Client: The target is a DUF982 domain-containing protein from an unclassified Aureimonas: MPLHQFEEPLVIYTSLGFTREIGTVLQAIDVLLNWPSRRHVADYYAALDACGSALRGEASVAGAREAFRLFAEHTGILALEHFRTGAALAEGRPGDRA

The starting nanobody, numbered sequentially along its chain, is: QVQLVESGGGLVQAGGSLRLSCAASGNGYIILGMGWYRQTPGSQRELVATIKNFRGSRAGNTNYVDSVKGRFTISGDNAKNTVYLQMSSLKPEDTAVYYCNLEGYDLETETVKHYWGQGTQVTVSS

Folding the sequences together gives this model.
Amino acid sequence: MPLHQFEEPLVIYTSLGFTREIGTVLQAIDVLLNWPSRRHVADYYAALDACGSALRGEASVAGAREAFRLFAEHTGILALEHFRTGAALAEGRPGDRA
Amino acid sequence: QVQLVESGGGLVQAGGSLRLSCAASGNGYIILGMGWYRQTPGSQRELVATIKNFRGSRAGNTNYVDSVKGRFTISGDNAKNTVYLQMSSLKPEDTAVYYCNLEGYDLETETVKHYWGQGTQVTVSS
Repeated sequence: MPLHQFEEPLVIYTSLGFTREIGTVLQAIDVLLNWPSRRHVADYYAALDACGSALRGEASVAGAREAFRLFAEHTGILALEHFRTGAALAEGRPGDRA
Repeated sequence: QVQLVESGGGLVQAGGSLRLSCAASGNGYIILGMGWYRQTPGSQRELVATIKNFRGSRAGNTNYVDSVKGRFTISGDNAKNTVYLQMSSLKPEDTAVYYCNLEGYDLETETVKHYWGQGTQVTVSS
């Protein structure tokens, strides 16, 4: 079992238009460490700090997940809401379909 | 494996400046933080400055021992995996061997470890 596993994975969009599942603190850190320096904003630093603290055993994995989720949401790469809400452009509520 | 390469020590007059560098190399670990410690004969190794979350140095957490605040600045260059210690207004009491420290998450053992450089001498003449 991977250490520092998220309770539920997050899905993000990559620069190539594919998705990537982020299920551990280490995977989240990999995304952050490869993030362009010109786009380092407050959410980036909060996510990096929370992930590092989780690896040190000083903070929770759940907290690291939430900080990374906020980073992904605010930078526009989060796909989790797309999966969970049925927000795909071609789909709506069951009664709304043609 | 981790290697730490320190440079920038030497002899300087009181009031002078030095810049220490420490470059980390190798793979199989994630850098969680880096820092500088110093030791004089007959004393324990003392923290001088640390920087946590190395790649976030502009907004990262830095910590300094009180005796160097306002005179020393720690910074990082994430593209080079390098930490710097800019030392200004140097005093004879800053004379010591300065050691680079890397706090790393070892991917093989899945534990936090600390790695040390061999040290570089800084001598401040009165």

Consultant: All structures and effects discussed here are model predictions, with no experimental testing behind them.

Client: The first design changes the binder's K to R at position 52 and R to F at 55. What happens?

Consultant: Predicted binding is improved, and this becomes the template. In CDR2, R52 still lies against the target's like-charged R56 but adds a salt bridge to its E58. F55 gives up the old arginine's packing and backbone hydrogen bond with target L33 and finds no steady partner. The new bridge may outweigh that, though neither swap is tried alone.

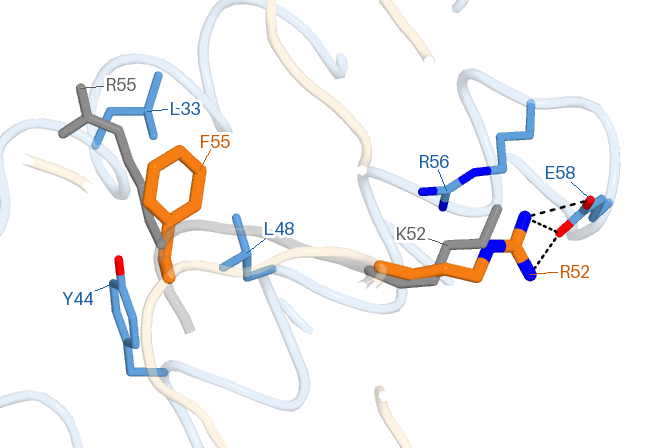
K to R at 52 and R to F at 55, with old side chains gray, new ones orange, and target L33, Y44, L48, R56 and E58 blue. Each close-up shows one of several predicted models, with close polar atoms joined by dashes; a bond that most other predictions lack is treated as absent in the text.

Client: What about Y to N at position 105 and E to N at 110?

Consultant: That is a large predicted loss, with no reliable binding pose. In the template's CDR3, Y105 rests on target H4, L26 and L55 and hydrogen-bonds to H4, while E110 touches target L3. A small, polar asparagine probably cannot cover those leucines as a ring does.

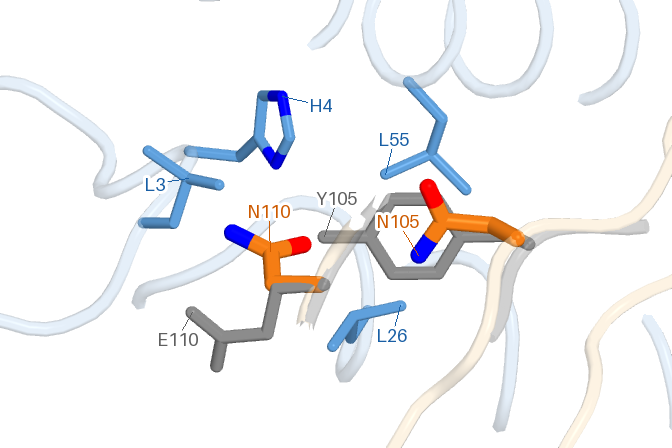
Asparagines at 105 and 110, overlaid on the template pose near target L3, H4, L26 and L55.

Client: And R to H at position 52, R to P at 58, E to W at 103 and Y to L at 105?

Consultant: These are predicted to destabilize the complex severely, leaving its arrangement uncertain. They remove the ring at 105 and the binder side of three salt bridges: R52 to target E58, R58 to target D49, and E103 to target R56. Any of these losses could matter.

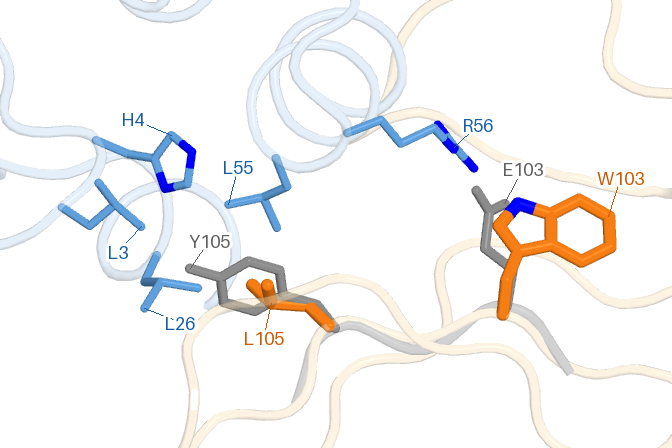
Y to L at 105 and E to W at 103, overlaid on the template pose by target H4, L26, L55 and R56.

Client: How about G to A at position 33, F to R at 55, R to A at 58 and Y to F at 105?

Consultant: This design is predicted to bind far worse. F105 still covers target L26 and L55 but lacks the hydroxyl and loses the hydrogen bond to H4. A58 keeps target Y45 but cannot pair with D49, and binder R52 turns from E58 to D49. R55 regains target L33, while A33 only grazes R56. The lost polar contacts may contribute.

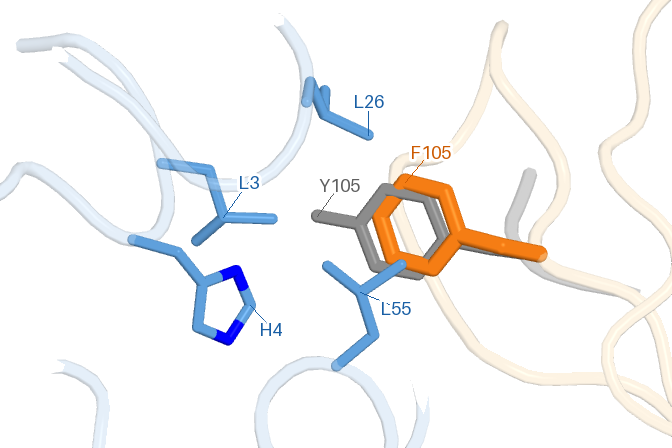
Y to F at 105 beside target L3, H4, L26 and L55.

Client: Suppose we swap R to P at position 52, N to W at 53, Y to L at 105 and E to G at 110?

Consultant: Predicted binding is greatly reduced, and no dependable pose emerges. The binder loses the groups that bridge to target E58 and hydrogen-bond to D49 and H4, along with the side chain touching L3. Proline may also strain CDR2.

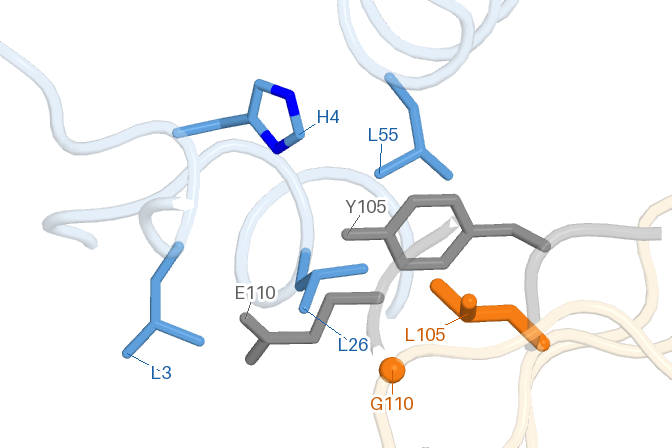
Y to L at 105 and E to G at 110 near target L3, H4, L26 and L55.

Client: What of F to M at position 54, F to V at 55, S to N at 57 and R to Y at 58?

Consultant: A predicted gain, so all four carry into the template. Where F55 had no steady partner, V55 nestles against target H40, Y44, Y45 and L48, suggesting that a compact hydrophobic group suits this patch. Y58 packs on target Y45 and D49, replacing the salt bridge with a hydrogen bond, and binder R52 now pairs with D49. M54 and N57 make no lasting contact. The credit cannot be divided among the swaps.

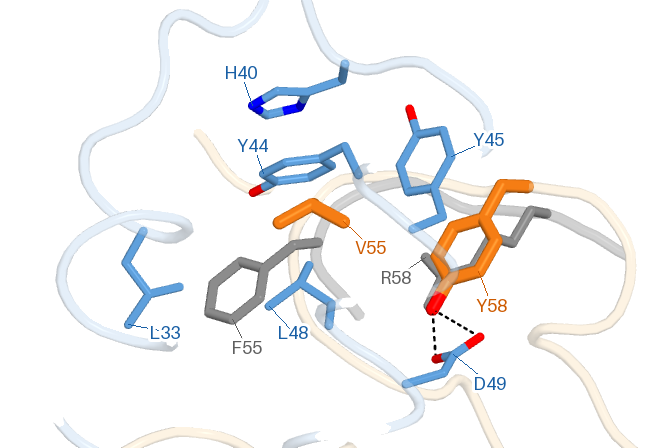
F to V at 55 and R to Y at 58 by target H40, Y44, Y45, L48 and D49.

Client: How does the template take G to P at position 33, V to I at 55, Y to P at 58 and L to Q at 107?

Consultant: The predicted loss is large, with no convincing pose. Binder Y58's ring and hydroxyl disappear, and polar glutamine replaces the leucine resting on target L26. Two prolines could also distort the loops, so the modest enlargement at 55 cannot be judged separately.

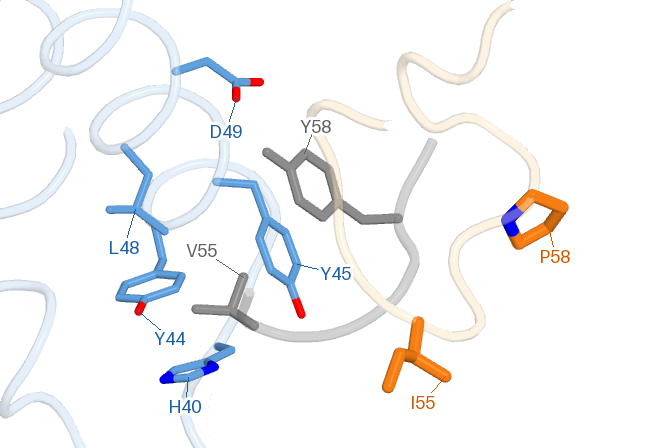
V to I at 55 and Y to P at 58, overlaid on the template pose near target Y44, Y45, L48 and D49.

Client: And N to F at position 53 with Y to R at 105?

Consultant: The pair is predicted to destabilize the complex greatly, and the binder cannot be placed reliably. Phenylalanine cannot make N53's hydrogen bond to target D49, and arginine brings charge to the site by target L26 and L55, probably a poor match.

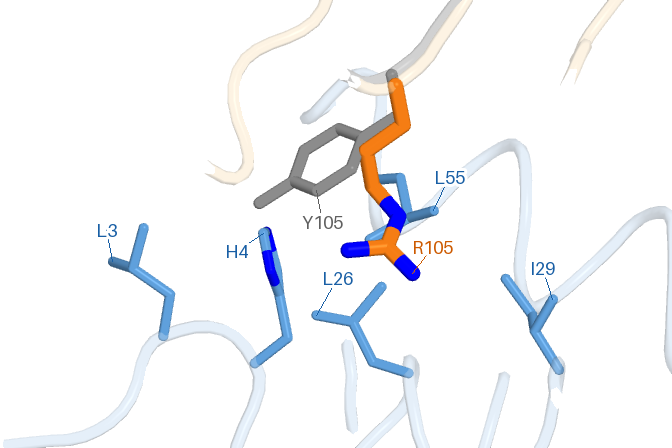
Y to R at 105, overlaid on the template pose by target H4, L26 and L55.

Client: What does Y to W at position 58 do?

Consultant: Predicted binding is reduced. Tryptophan still packs on target Y45 but loses tyrosine's packing and hydrogen bond with D49, and binder R52 also leaves D49 for E58. An aromatic ring as such seems insufficient here; its size or hydroxyl may matter.

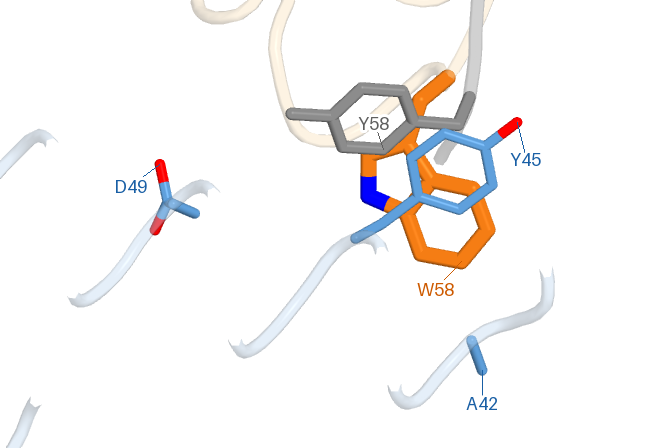
Y to W at 58 beside target A42, Y45 and D49.

Client: What about G to S at position 28, I to P at 31, R to S at 52 and Y to R at 58?

Consultant: That design is predicted to bind much worse. S52 makes a backbone hydrogen bond with target R56 but cannot keep the salt bridge to D49, which binder R58 takes over. In CDR1, P31 gains target L33 and S28 stays uninvolved. With new contacts replacing old ones, the size of the loss is not readily explained.

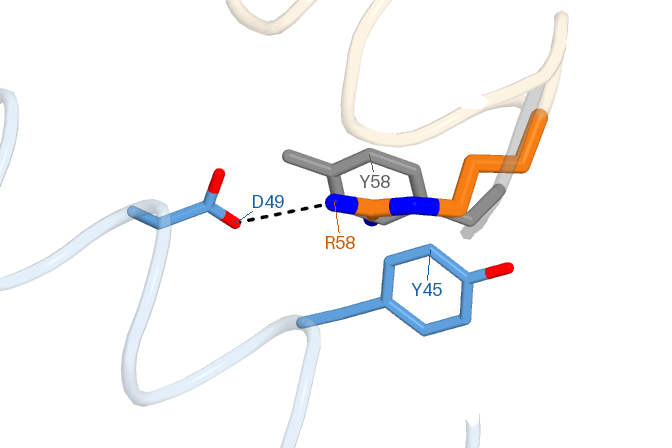
Y to R at 58 near target Y45 and D49.

Client: And L to F at position 32?

Consultant: This one swap brings a large predicted loss and leaves the pose in doubt. The binder's L32, in CDR1, packs against target R56 and shares a backbone hydrogen bond with it. A bulkier, rigid ring probably crowds that close approach.

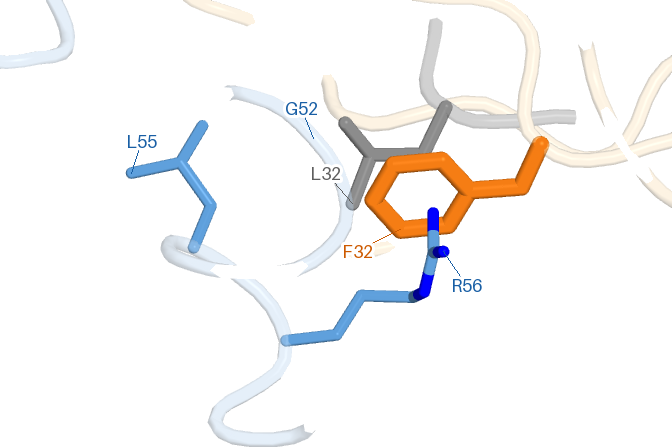
L to F at 32 by target G52, L55 and R56.

Client: How about N to R at position 53 and L to F at 107?

Consultant: Predicted binding is sharply reduced, and the binder shifts. R53 trades asparagine's contacts with target L48 and D49 for a backbone hydrogen bond with R56. Binder V55 loses target Y45, and Y58 loses its hydrogen bond to D49. F107 retains target L26, so the disruption appears centered on CDR2, though either swap could cause it.

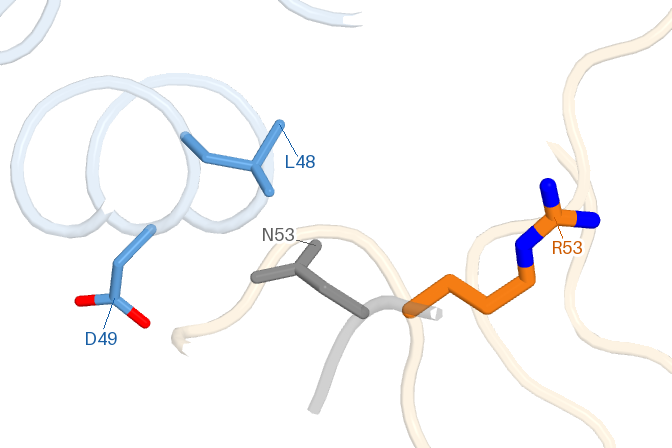
N to R at 53 near target L48 and D49.

Client: What follows from V to F at position 55, Y to K at 58, L to F at 107 and V to T at 112?

Consultant: They are predicted to destabilize the complex substantially. F55 keeps only target L48 from valine's patch, suggesting a poor fit for the ring. K58 holds target Y45 but not D49, and T112 loses valine's packing on target R56. F107 still reaches target L26, but binder E110 leaves L3.

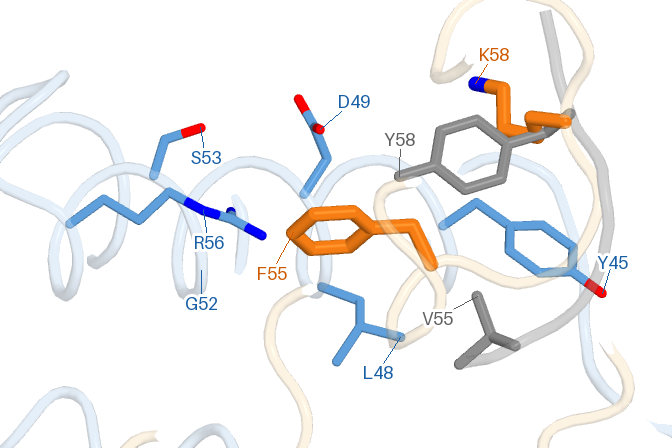
V to F at 55 and Y to K at 58 by target Y45, L48 and D49, with the old binder overlaid on the new pose.

Client: And G to P at position 33, R to G at 52, N to L at 53 and V to Y at 55?

Consultant: Again the predicted loss is large, without a trustworthy pose. Neither G52 nor L53 has a side chain able to bond with target D49, and tyrosine may be too large for valine's place by target Y44 and L48.

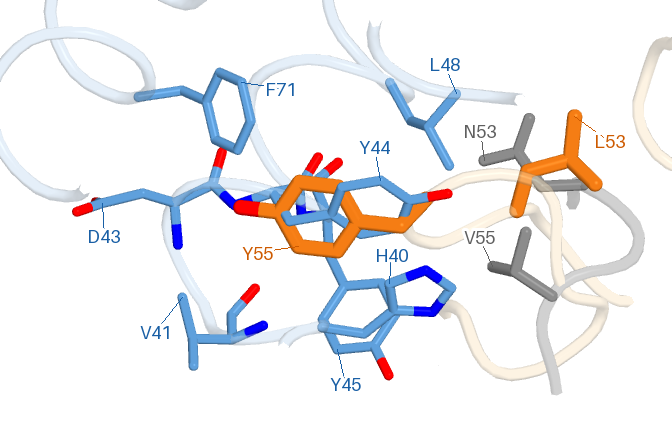
V to Y at 55 and N to L at 53, overlaid on the template pose near target H40, Y44, Y45 and L48.

Client: What about M to F at position 54, V to P at 55, N to S at 57 and Y to R at 58?

Consultant: This is predicted to bind worse. F54 and P55 only brush the surface around target L33 and L48, and S57 has no steady partner. R58 takes over the salt bridge to target D49 from binder R52. Losing valine's close packing is a plausible cause.

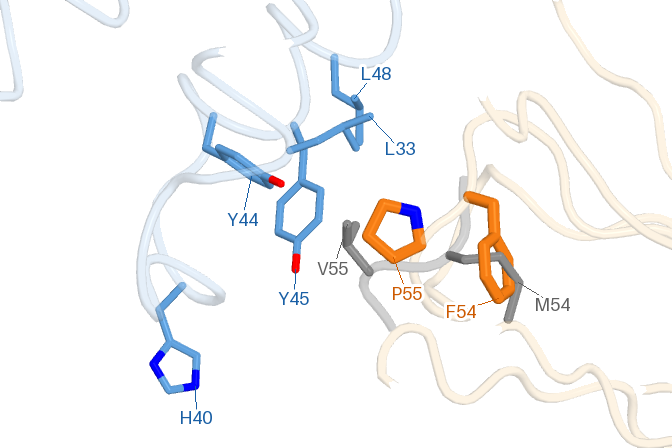
V to P at 55 and M to F at 54 near target L33, Y44, Y45 and L48.

Client: And G to I at position 56?

Consultant: It is predicted to stabilize the complex, and I56 joins the template. Neither residue touches the target steadily, so direct contacts don't explain the gain. Replacing flexible glycine may reshape CDR2: binder R52 moves from target D49 to R56 and E58, and N53 releases L48 and D49.

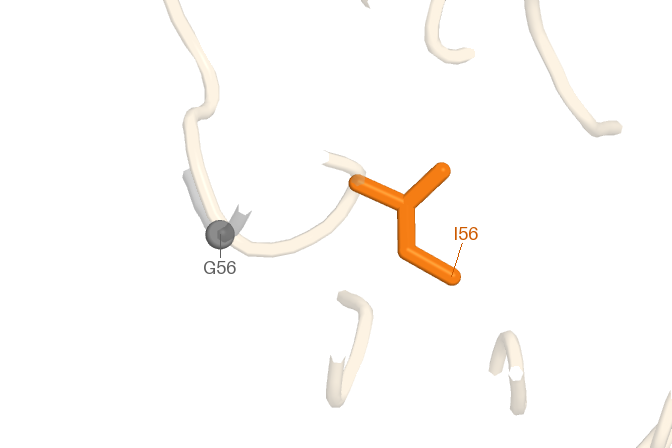
G to I at 56, with the old binder overlaid on the new pose and no target residue close enough to draw.

Client: What about R to K at position 52 and Y to R at 58?

Consultant: Predicted binding is reduced. K52 keeps arginine's contacts with target R56 and E58, while R58 keeps target Y45 and adds a salt bridge to D49. These contacts don't account for the loss, and an extra bridge is no guarantee of a gain.

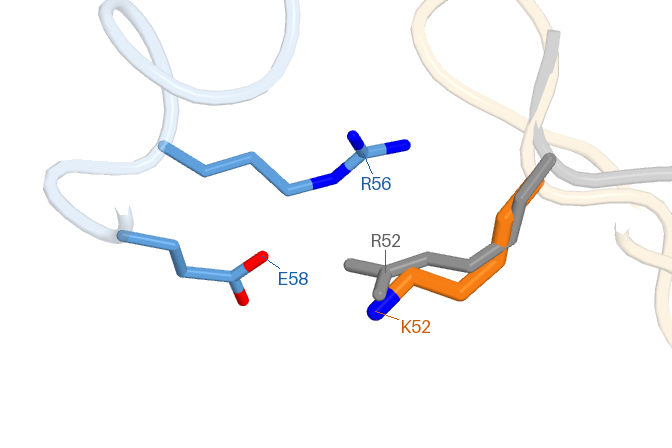
R to K at 52 beside target R56 and E58.

Client: Which design is best overall?

Consultant: The template carrying R52, M54, V55, I56, N57 and Y58, with all its changes in CDR2. It is predicted to bind far better than the start, with a confidently modelled interface. Its sequence is: QVQLVESGGGLVQAGGSLRLSCAASGNGYIILGMGWYRQTPGSQRELVATIRNMVINYAGNTNYVDSVKGRFTISGDNAKNTVYLQMSSLKPEDTAVYYCNLEGYDLETETVKHYWGQGTQVTVSS

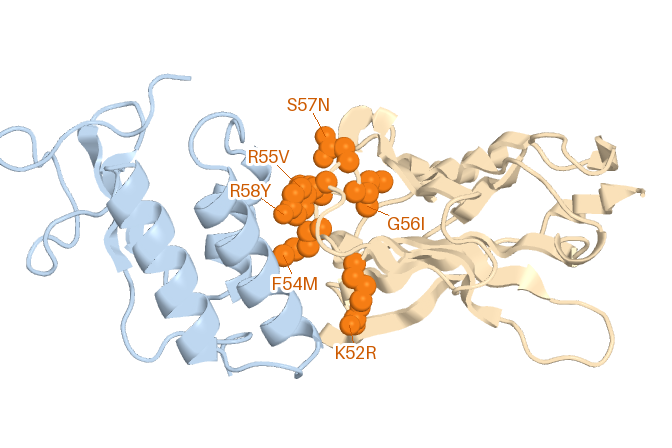
The final complex, with the target pale blue, the binder pale orange and side chains that differ from the start as orange spheres.

Client: What does this target want from a binder?

Consultant: The predictions favor hydrophobic cover for its helices, with polar partners alongside. In CDR2, that means M54 against target I29, L48 and C51, compact V55 on Y45 and L48, tyrosine at 58 on Y45, and isoleucine rather than glycine at 56. The binder's R52 pairs with target E58, and its framework N61 hydrogen-bonds to D49. Target R56 is held by the binder's L32, V112 and acidic E103. The binder's Y105 and L107 cover the patch around target L26, with I30 on target I29 and E110 on L3.

The predictions argue most directly against phenylalanine at 32 and tryptophan at 58. They also disfavor replacing Y105, removing the positive charge at 52, enlarging 53 or 55, and adding loop prolines, though that evidence comes from combined swaps.